# Design review: a minibinder against a bacterial anti-sigma factor antagonist

The target is a bacterial anti-sigma factor antagonist.

Target sequence: MEINITQKDNLQIATIKGDIDSSVASEVTETIVPLVTENAKIILDMTEVEYMSSAGLRILLSTHRQATAKEAKLILVGLSEDIKDTMSVTGFLDFFTVSDSIDDAKKQLEG

Starting binder sequence: NEEIERLYREFLRLFENGVSPRHFDKFFDLFIILYRRAASEGDEEMMRELRSKFRTFIEAFLEAEDDDDDAAFAARFRRLNQ

The predicted pose of the binder on its target:
Amino acid sequence: MEINITQKDNLQIATIKGDIDSSVASEVTETIVPLVTENAKIILDMTEVEYMSSAGLRILLSTHRQATAKEAKLILVGLSEDIKDTMSVTGFLDFFTVSDSIDDAKKQLEG
Amino acid sequence: NEEIERLYREFLRLFENGVSPRHFDKFFDLFIILYRRAASEGDEEMMRELRSKFRTFIEAFLEAEDDDDDAAFAARFRRLNQ
């Protein structure tokens, strides 16, 4: 599992590659949640994430909670069909903005 | 059957006693098993019940404070579940 962060202005793009499970949950949390600063714009690019356990869903909820508290914007990009289905069934999608590509996510953030 | 009924009782037990962040994985796994079974049987009432209870948990999680421990989370969860 790898995380690469690219920053331009107040936009941060965190690209995650590999599976997200409990063995890496602390590393993902410690890398992603601090990106959520006041009025931040954050894109989580999950295009190369094939599997995400319940630990990954907890991280997304924690990140969303922080984004709400900081008035930051968070967009999820590239969710696989399996991950999207699980999030739909559980009602998780109601709390997130999702997009098919980074370019579309940037347009949503620019408004 | 007896296995599904046992899993459902455990799901209810976790829900009634206050699901905490450290029990998230177990509660989630039980939800998925029970929801998929209810869907395969066309049991729409059970599907609505399971989604409603899981949503209560999500909302409690989103309202938790950064420094909440399990006891604080459970207290908040019980207030929302009233």
């Amino acid at each position: 599992m790898e995380i690469n962060i690219t920053q331009k202005d107040n936009l941060q793009i965190a690209t995650i590659k590999g599976d997200i499970d409990s063995s890496v949950a602390s590393e993902v949390t410690e890398t992603i949640v601090p990106l959520v600063t006041e009025n931040a714009k954050i894109i989580l690019d999950m295009t190369e994430v094939e599997y995400m356990s319940s630990a990954g869903l907890r991280i997304l909820l924690s990140t969303h909670r922080q984004a709400t508290a900081k008035e930051a914007k968070l967009i999820l990009v590239g969710l696989s069909e399996d991950i999207k289905d699980t999030m739909s069934v559980t009602g998780f999608l109601d709390f997130f903005t999702v997009s098919d590509s980074i370019d579309d996510a940037k347009k949503q953030l620019e408004g | 059957n007896e296995e599904i009924e046992r899993l459902y009782r455990e799901f209810l037990r976790l829900f009634e006693n206050g699901v905490s962040p450290r029990h998230f994985d177990k509660f989630f796994d039980l939800f998925i098993i029970l929801y998929r079974r209810a869907a395969s049987e066309g049991d729409e009432e059970m599907m609505r019940e399971l989604r409603s209870k899981f949503r209560t948990f999500i909302e409690a999680f989103l309202e938790a404070e950064d420094d909440d421990d399990d006891a604080a989370f459970a207290a908040r969860f019980r207030r929302l579940n009233q």

All structures here are computed, and each effect comes from comparing predictions rather than from measurement.

## 1. Phe54Gln and Leu62Phe

The predicted change in binding for Phe54Gln with Leu62Phe: essentially none. On the binder's helix 3, Phe54 packs against target Thr90 and Phe92, whereas Gln54 hydrogen-bonds to that threonine's backbone, which may offset the lost packing. Binder Phe62 keeps the leucine's contacts with target Leu61 and Arg65 but not with His64 and Phe95. The starting design remains the reference.

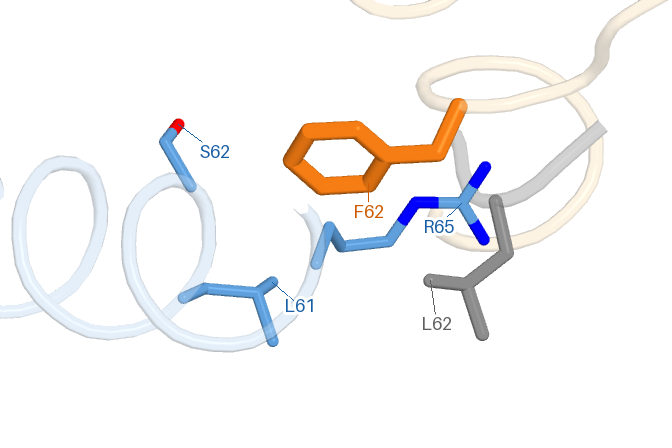
Leu62Phe beside target Leu61, Ser62 and Arg65, with the old binder laid onto the new pose (old side chain gray, new one orange, target residues blue). In every panel, a dashed line is a polar contact in that particular model; the text counts only contacts that most of the models share.

## 2. Ile32Met and Met46Leu

The short version for Ile32Met with Met46Leu: better predicted binding. On the binder's helix 2, Ile32 only grazes target Val89 and Thr90, while the longer, unbranched methionine settles against target Thr86 and Val89. Binder position 46 makes no lasting contact before or after, so Met32 is the likelier cause, though it is not tested alone. Both changes enter the reference.

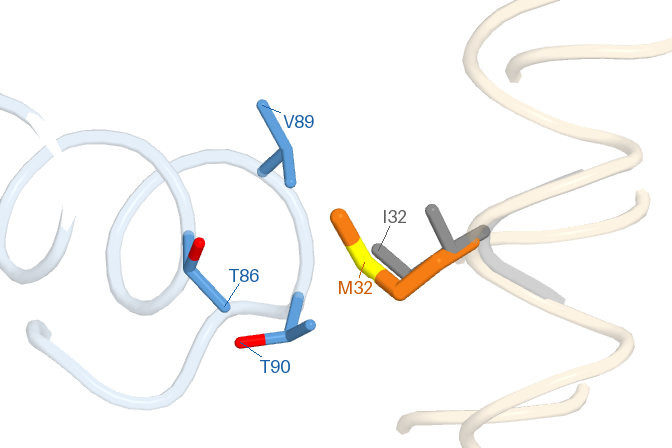
Ile32Met with target Thr86, Val89 and Thr90.

## 3. Phe24Tyr and Asp25Glu

The predicted effect of Phe24Tyr with Asp25Glu on binding is favorable. On helix 2, Tyr24 keeps the ring's packing against target Ser54 and Arg58, gives up target Leu57 and Phe92, and adds a hydrogen bond to the serine's backbone. Glu25 loses the aspartate's hydrogen bond to target Ser54 and salt bridge with target Arg58, while the backbone of binder Pro21 now bonds to that arginine. The new bonds may outweigh the old, and this variant becomes the reference.

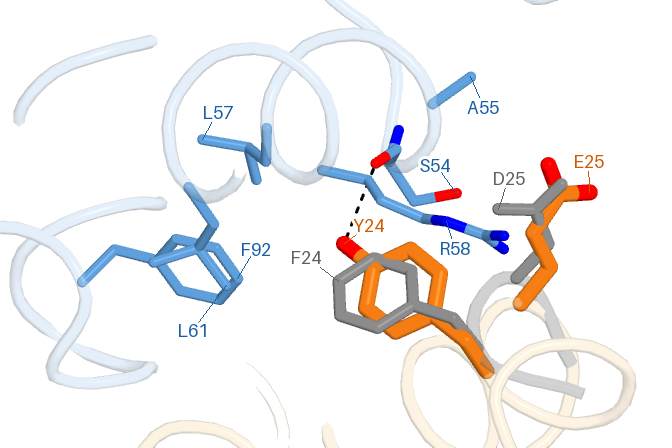
Phe24Tyr and Asp25Glu with target Ser54, Ala55, Leu57, Arg58 and Phe92.

## 4. Tyr24Ile and Phe31Met

Assessed against the target, the Tyr24Ile and Phe31Met variant is predicted to bind less strongly than the reference. Ile24 still touches target Arg58 but, with neither ring nor hydroxyl, loses target Ser54. Further along helix 2, Met31 keeps target Thr90 and lets go of Val89. Losing either broad aromatic surface could explain the result, and neither change is kept.

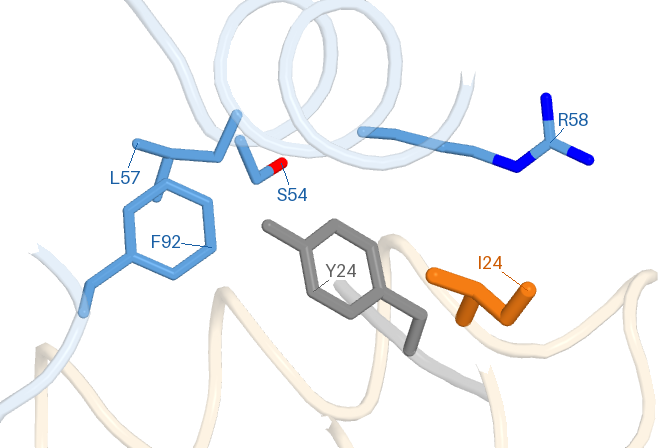
Tyr24Ile with target Ser54, Leu57, Arg58 and Phe92.

## 5. Phe54Val and Leu62Met

The Phe54Val and Leu62Met variant is expected to bind far less tightly than the reference. Val54 hardly reaches target Thr90 and loses Phe92, while Met62 holds target His64 and Arg65 but loses Phe95. Unlike the earlier glutamine, valine offers no side-chain hydrogen bond in exchange for the ring, which may explain the contrast. The reference stands.

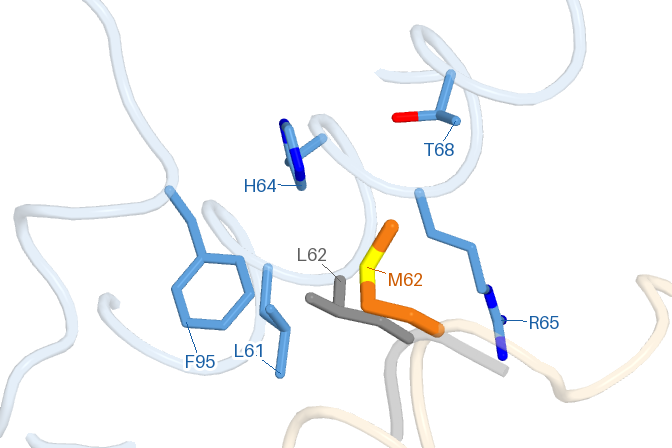
Leu62Met with target Leu61, His64, Arg65 and Phe95.

## 6. Asn1Ser and Glu25Asp

Under Asn1Ser and Glu25Asp, the modelled interface becomes much weaker. The binder's first residue has no stable target contact in either form. Asp25 regains its salt bridge with target Arg58, but binder Tyr24 leaves target Ser54 and binder Pro21 loses its backbone bond to the arginine. The bridge may come at the expense of a better neighboring arrangement. Both changes are dropped.

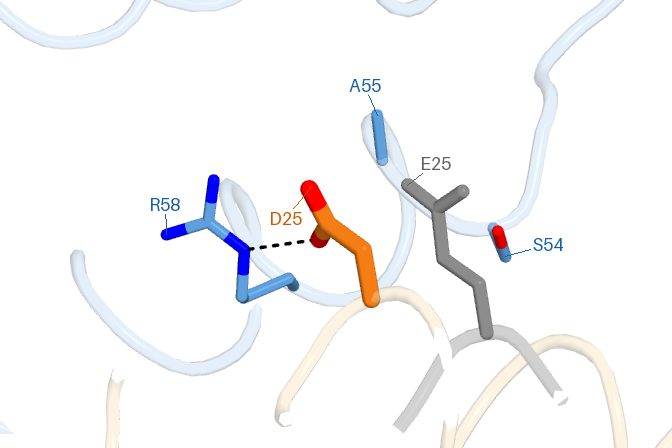
Glu25Asp with target Ser54, Ala55 and Arg58.

## 7. Phe28Ser and Glu59Lys

The predicted change in binding for Phe28Ser with Glu59Lys: a large decrease. From helix 2, Phe28 spans target Ser54, Leu57, Thr86 and Thr90, whereas the small, polar serine merely brushes the first of these. Binder position 59 stays out of steady contact, so the missing ring is the probable cause. The reference is unchanged.

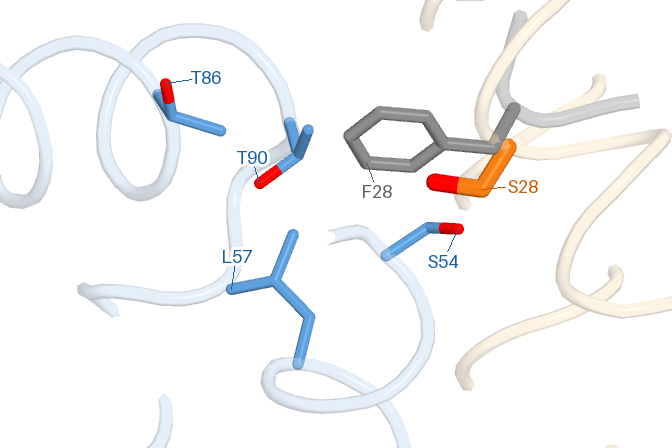
Phe28Ser with target Ser54, Leu57, Thr86 and Thr90.

## 8. Phe31Lys and Phe54Met

In short, Phe31Lys with Phe54Met gives far worse predicted binding. In the reference, the two rings together cover target Val89, Thr90 and Phe92. The variant cannot be placed reliably, so its contacts are unknown, although burying a lysine's charge on this largely nonpolar patch is plausibly costly. Neither change is kept.

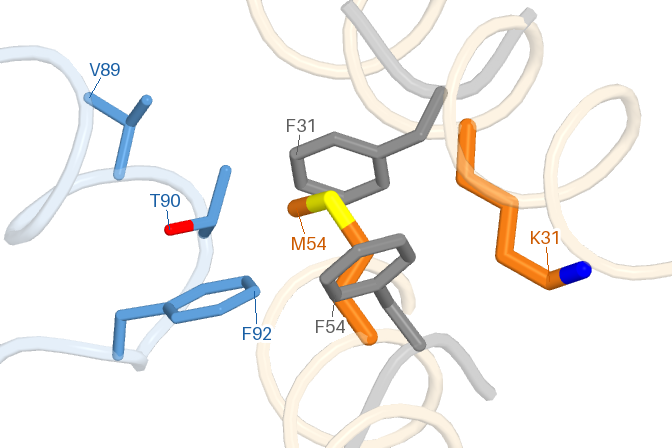
Phe54Met and Phe31Lys laid onto the reference pose, with target Val89, Thr90 and Phe92.

## 9. Tyr24Arg and Phe28Ala

The computed effect of Tyr24Arg with Phe28Ala on binding is strongly detrimental. Both rings that meet target Ser54 are removed, and no trustworthy binding position emerges. Alanine is probably too small to cover target Leu57 and Thr90, and the new arginine may repel target Arg58. The reference stands.

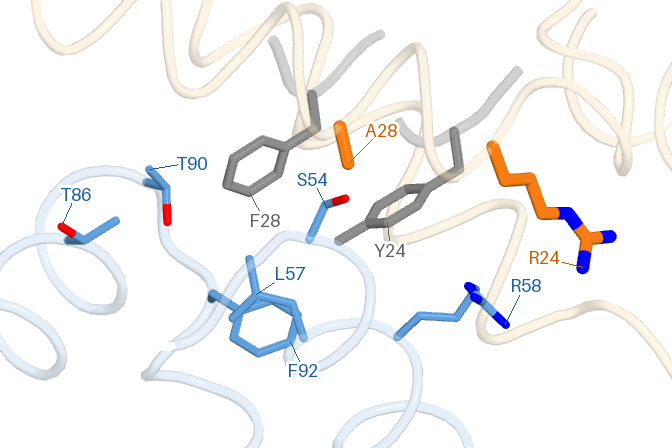
Tyr24Arg and Phe28Ala with target Ser54, Leu57, Arg58, Thr86 and Thr90.

## 10. Phe61Glu and Ala74Ile

Judged on binding to the target, the Phe61Glu and Ala74Ile variant is predicted to be stronger than the reference. On helix 3, Phe61 lies against target Arg58, Leu61, Ser62 and Arg65. Glu61 retains packing against the first two and a backbone hydrogen bond to target Arg65, and adds salt bridges to both arginines.

An acid plausibly suits this positive patch better than a neutral ring. Position 74, on binder helix 4, has no steady target contact, though an indirect contribution remains possible. Both changes enter the reference.

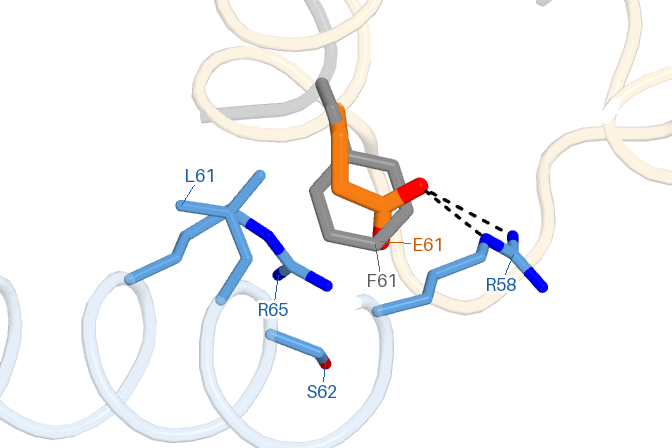
Phe61Glu with target Arg58, Leu61, Ser62 and Arg65.

## 11. Glu61Phe and Asp66Ser

The Glu61Phe and Asp66Ser variant is expected to bind less tightly than the reference. Phe61 rests against target Leu61, Ser62 and Arg65 but forfeits both salt bridges. In the following binder loop, Ser66 gives up the aspartate's own bridge to target Arg65. Lost charge pairing is the likely cost, and both acids stay in the reference.

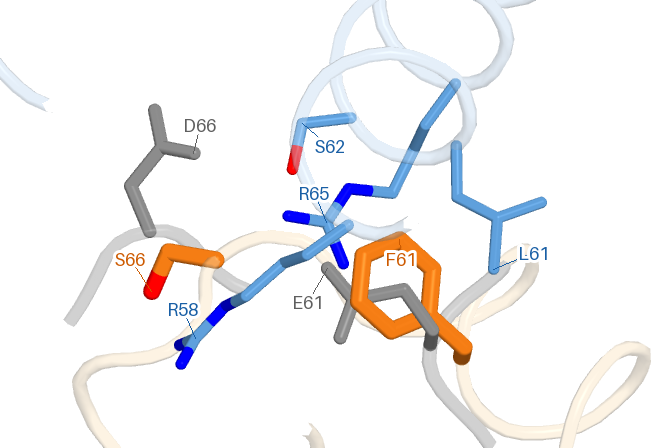
Glu61Phe and Asp66Ser with target Arg58, Leu61, Ser62 and Arg65.

## 12. Ser20Pro and Glu61Phe

With Ser20Pro and Glu61Phe, the predicted interface becomes much weaker. Phe61 again loses the bridges to target Arg58 and Arg65, and binder Tyr24 comes away from target Ser54. Binder position 20 has no lasting contact either way, so direct contacts do not explain the steeper fall than in variant 11. Proline may constrain the loop leading into helix 2. Neither change is kept.

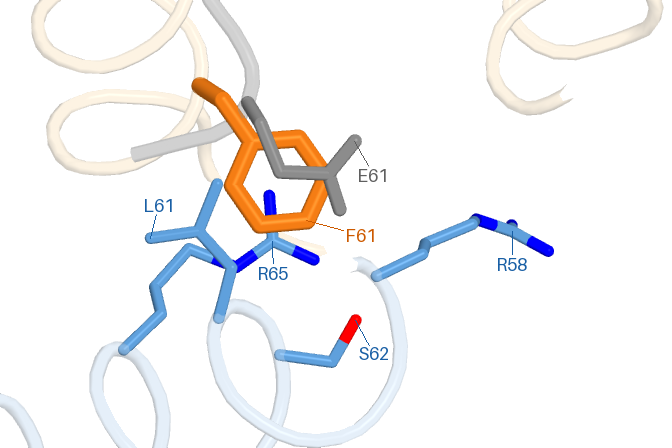
Glu61Phe with target Arg58, Leu61, Ser62 and Arg65.

## 13. Glu25Asp and Phe28His

The predicted change in binding for Glu25Asp with Phe28His: a decrease. Asp25 gains a hydrogen bond to target Ser54 as binder Tyr24 loses its own. His28 still packs against that serine but loses target Leu57 and Thr90, suggesting that a smaller, polar ring only partly replaces phenylalanine. The reference stands.

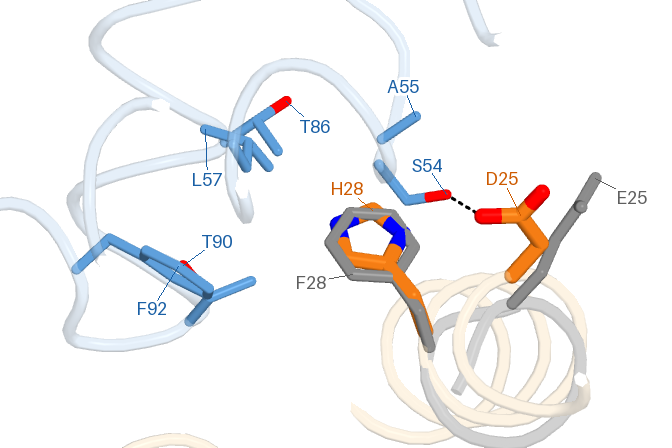
Phe28His and Glu25Asp with target Ser54, Ala55, Leu57 and Thr90.

## 14. Pro21Asn and Phe54Met

The short version for Pro21Asn with Phe54Met: worse predicted binding. At the start of helix 2, Asn21 trades the proline's packing against target Arg58 for a hydrogen bond. Met54 keeps target Thr90 but loses Phe92, and binder Tyr24 loses its bond to target Ser54. The new bond apparently does not cover these losses, and both changes are dropped.

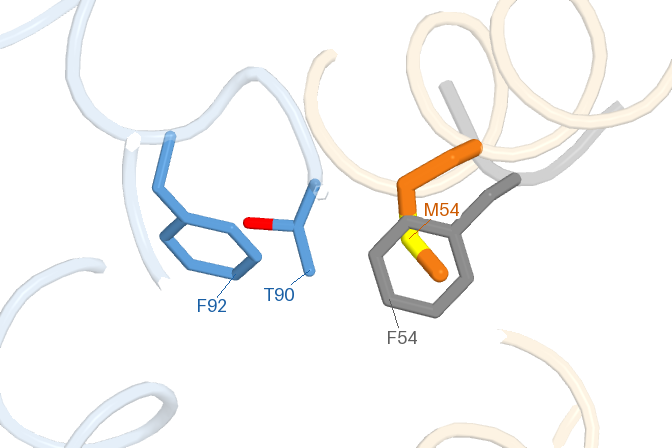
Phe54Met with target Thr90 and Phe92.

## 15. Phe31Ile and Ala64Glu

The modelled effect of Phe31Ile with Ala64Glu on binding is strongly unfavorable. In the reference, Phe31 covers target Val89 and Thr90, and the backbone of loop residue Ala64 bonds to target Arg65. The variant's placement is too uncertain to show what fails. Branched isoleucine may fit poorly despite being hydrophobic, or glutamate may disturb the loop. Neither is kept.

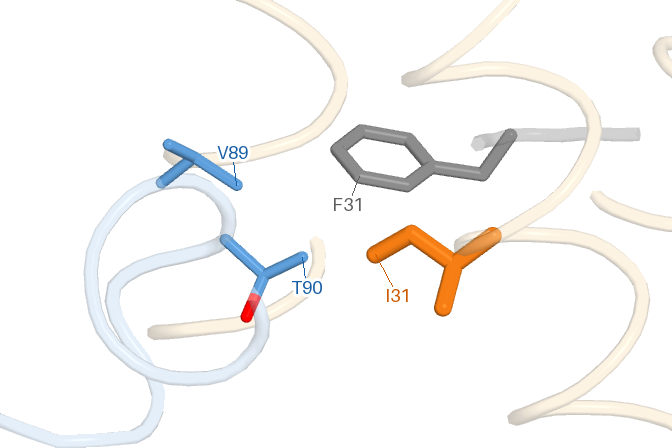
Phe31Ile with target Val89 and Thr90.

## 16. Tyr24Asn and Arg51Ile

Against this target, the Tyr24Asn and Arg51Ile variant is predicted to bind far less strongly than the reference. Asn24 hydrogen-bonds to target Arg58 but abandons Ser54. On helix 3, Ile51 packs against target Thr90 in place of the arginine's hydrogen bonds to the backbone of target Ser88 and Val89. The binder shifts, perhaps because two anchors go at once. The reference stands.

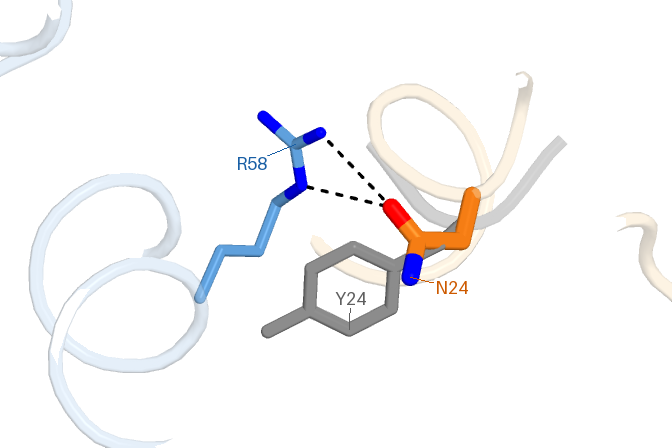
Tyr24Asn with target Arg58, the old binder laid onto the new pose.

## 17. Glu25Asp and Leu62Phe

The Glu25Asp and Leu62Phe variant is expected to bind much less tightly than the reference. Phe62 exchanges the leucine's packing against target Leu61 and Phe95 for packing and a backbone bond with target Arg65. Asp25 bonds to target Ser54, binder Tyr24 leaves it, and the binder moves. Since the neutral variant 1 also carries Asp25 and Phe62, their cost probably depends on the surrounding residues. Neither change is kept.

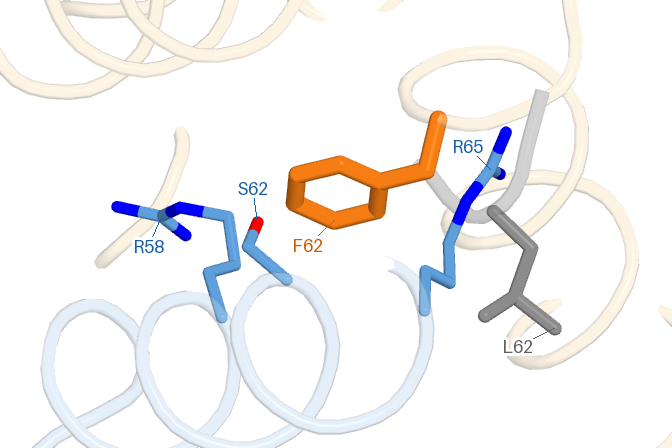
Leu62Phe with target Arg58, Ser62 and Arg65, the old binder laid onto the new pose.

## 18. Phe31Lys and Arg51Trp

Under Phe31Lys and Arg51Trp, the computed interface becomes far weaker. No dependable pose emerges, so any explanation rests on the old contacts. Lysine would put a charge against target Val89 and Thr90, and bulky tryptophan is unlikely to reproduce the arginine's bonds to the backbone of target Ser88 and Val89. The reference is unchanged.

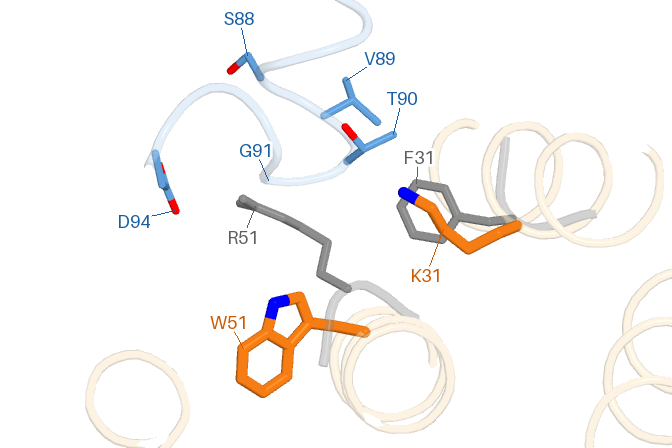
Arg51Trp and Phe31Lys laid onto the reference pose, with target Ser88, Val89, Thr90, Gly91 and Asp94.

## 19. Phe31Tyr and Glu61Lys

The predicted change in binding for Phe31Tyr with Glu61Lys: a large decrease. This variant also lacks a reliable placement. Lysine would replace the salt bridges to target Arg58 and Arg65 with likely repulsion, while tyrosine may bury a hydroxyl near target Val89 and Thr90. Either could be responsible, and neither is kept.

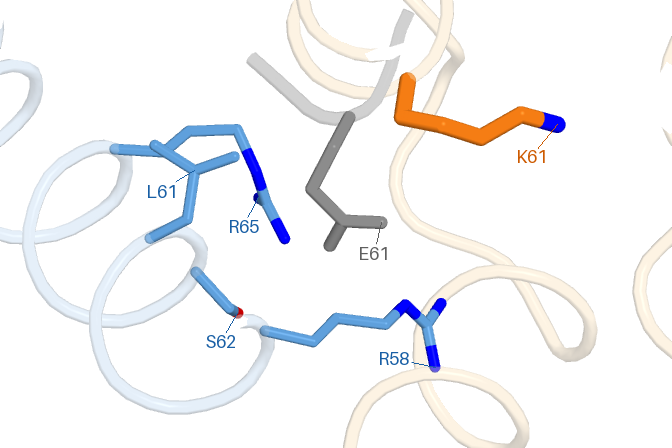
Glu61Lys laid onto the reference pose, with target Arg58, Leu61, Ser62 and Arg65.

## The final design and what the target wants

The best design is variant 10, which carries Phe24Tyr, Asp25Glu, Ile32Met, Met46Leu, Phe61Glu and Ala74Ile. Its predicted binding is far better than the starting design's, and its interface is modelled with confidence.

Final binder sequence: NEEIERLYREFLRLFENGVSPRHYEKFFDLFMILYRRAASEGDEELMRELRSKFRTFIEAELEAEDDDDDAAFIARFRRLNQ

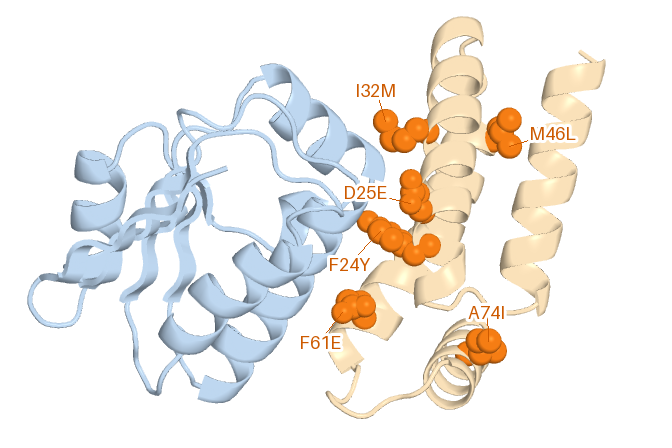
The whole final complex, with the target pale blue, the binder pale orange and side chains that differ from the start as orange spheres.

Because every variant pairs two changes, preferences at single positions are inferences. The predictions favor a hydrophobic center, with binder Phe28, Phe31, Met32 and Phe54 covering target Leu57, Thr86, Val89, Thr90 and Phe92, and binder Leu62 meeting target Leu61 and Phe95. Every variant that replaces Phe28 or Phe31 fares worse. At binder position 54, glutamine is tolerated in one pairing, where it bonds to the target backbone.

Around that center, the predictions favor acids at binder positions 61 and 66, the first bridging target Arg58 and Arg65 and the second pairing with the latter. They also favor hydrogen-bond donors that reach the target backbone: binder Tyr24 to target Ser54, and binder Arg51 to target Ser88 and Val89. Binder Tyr35, Phe57 and Ile58 add packing, and binder Arg36 and Arg55 pair with target Asp85 and Asp94, but no variant tests these five.

The predictions disfavor small or polar replacements for binder Phe28, a charge at position 31, loss of the ring at 24, and phenylalanine or lysine at 61. They also disfavor Asp25 beside Tyr24: each time, the aspartate gains a polar contact, the tyrosine loses its hydrogen bond, and predicted binding falls.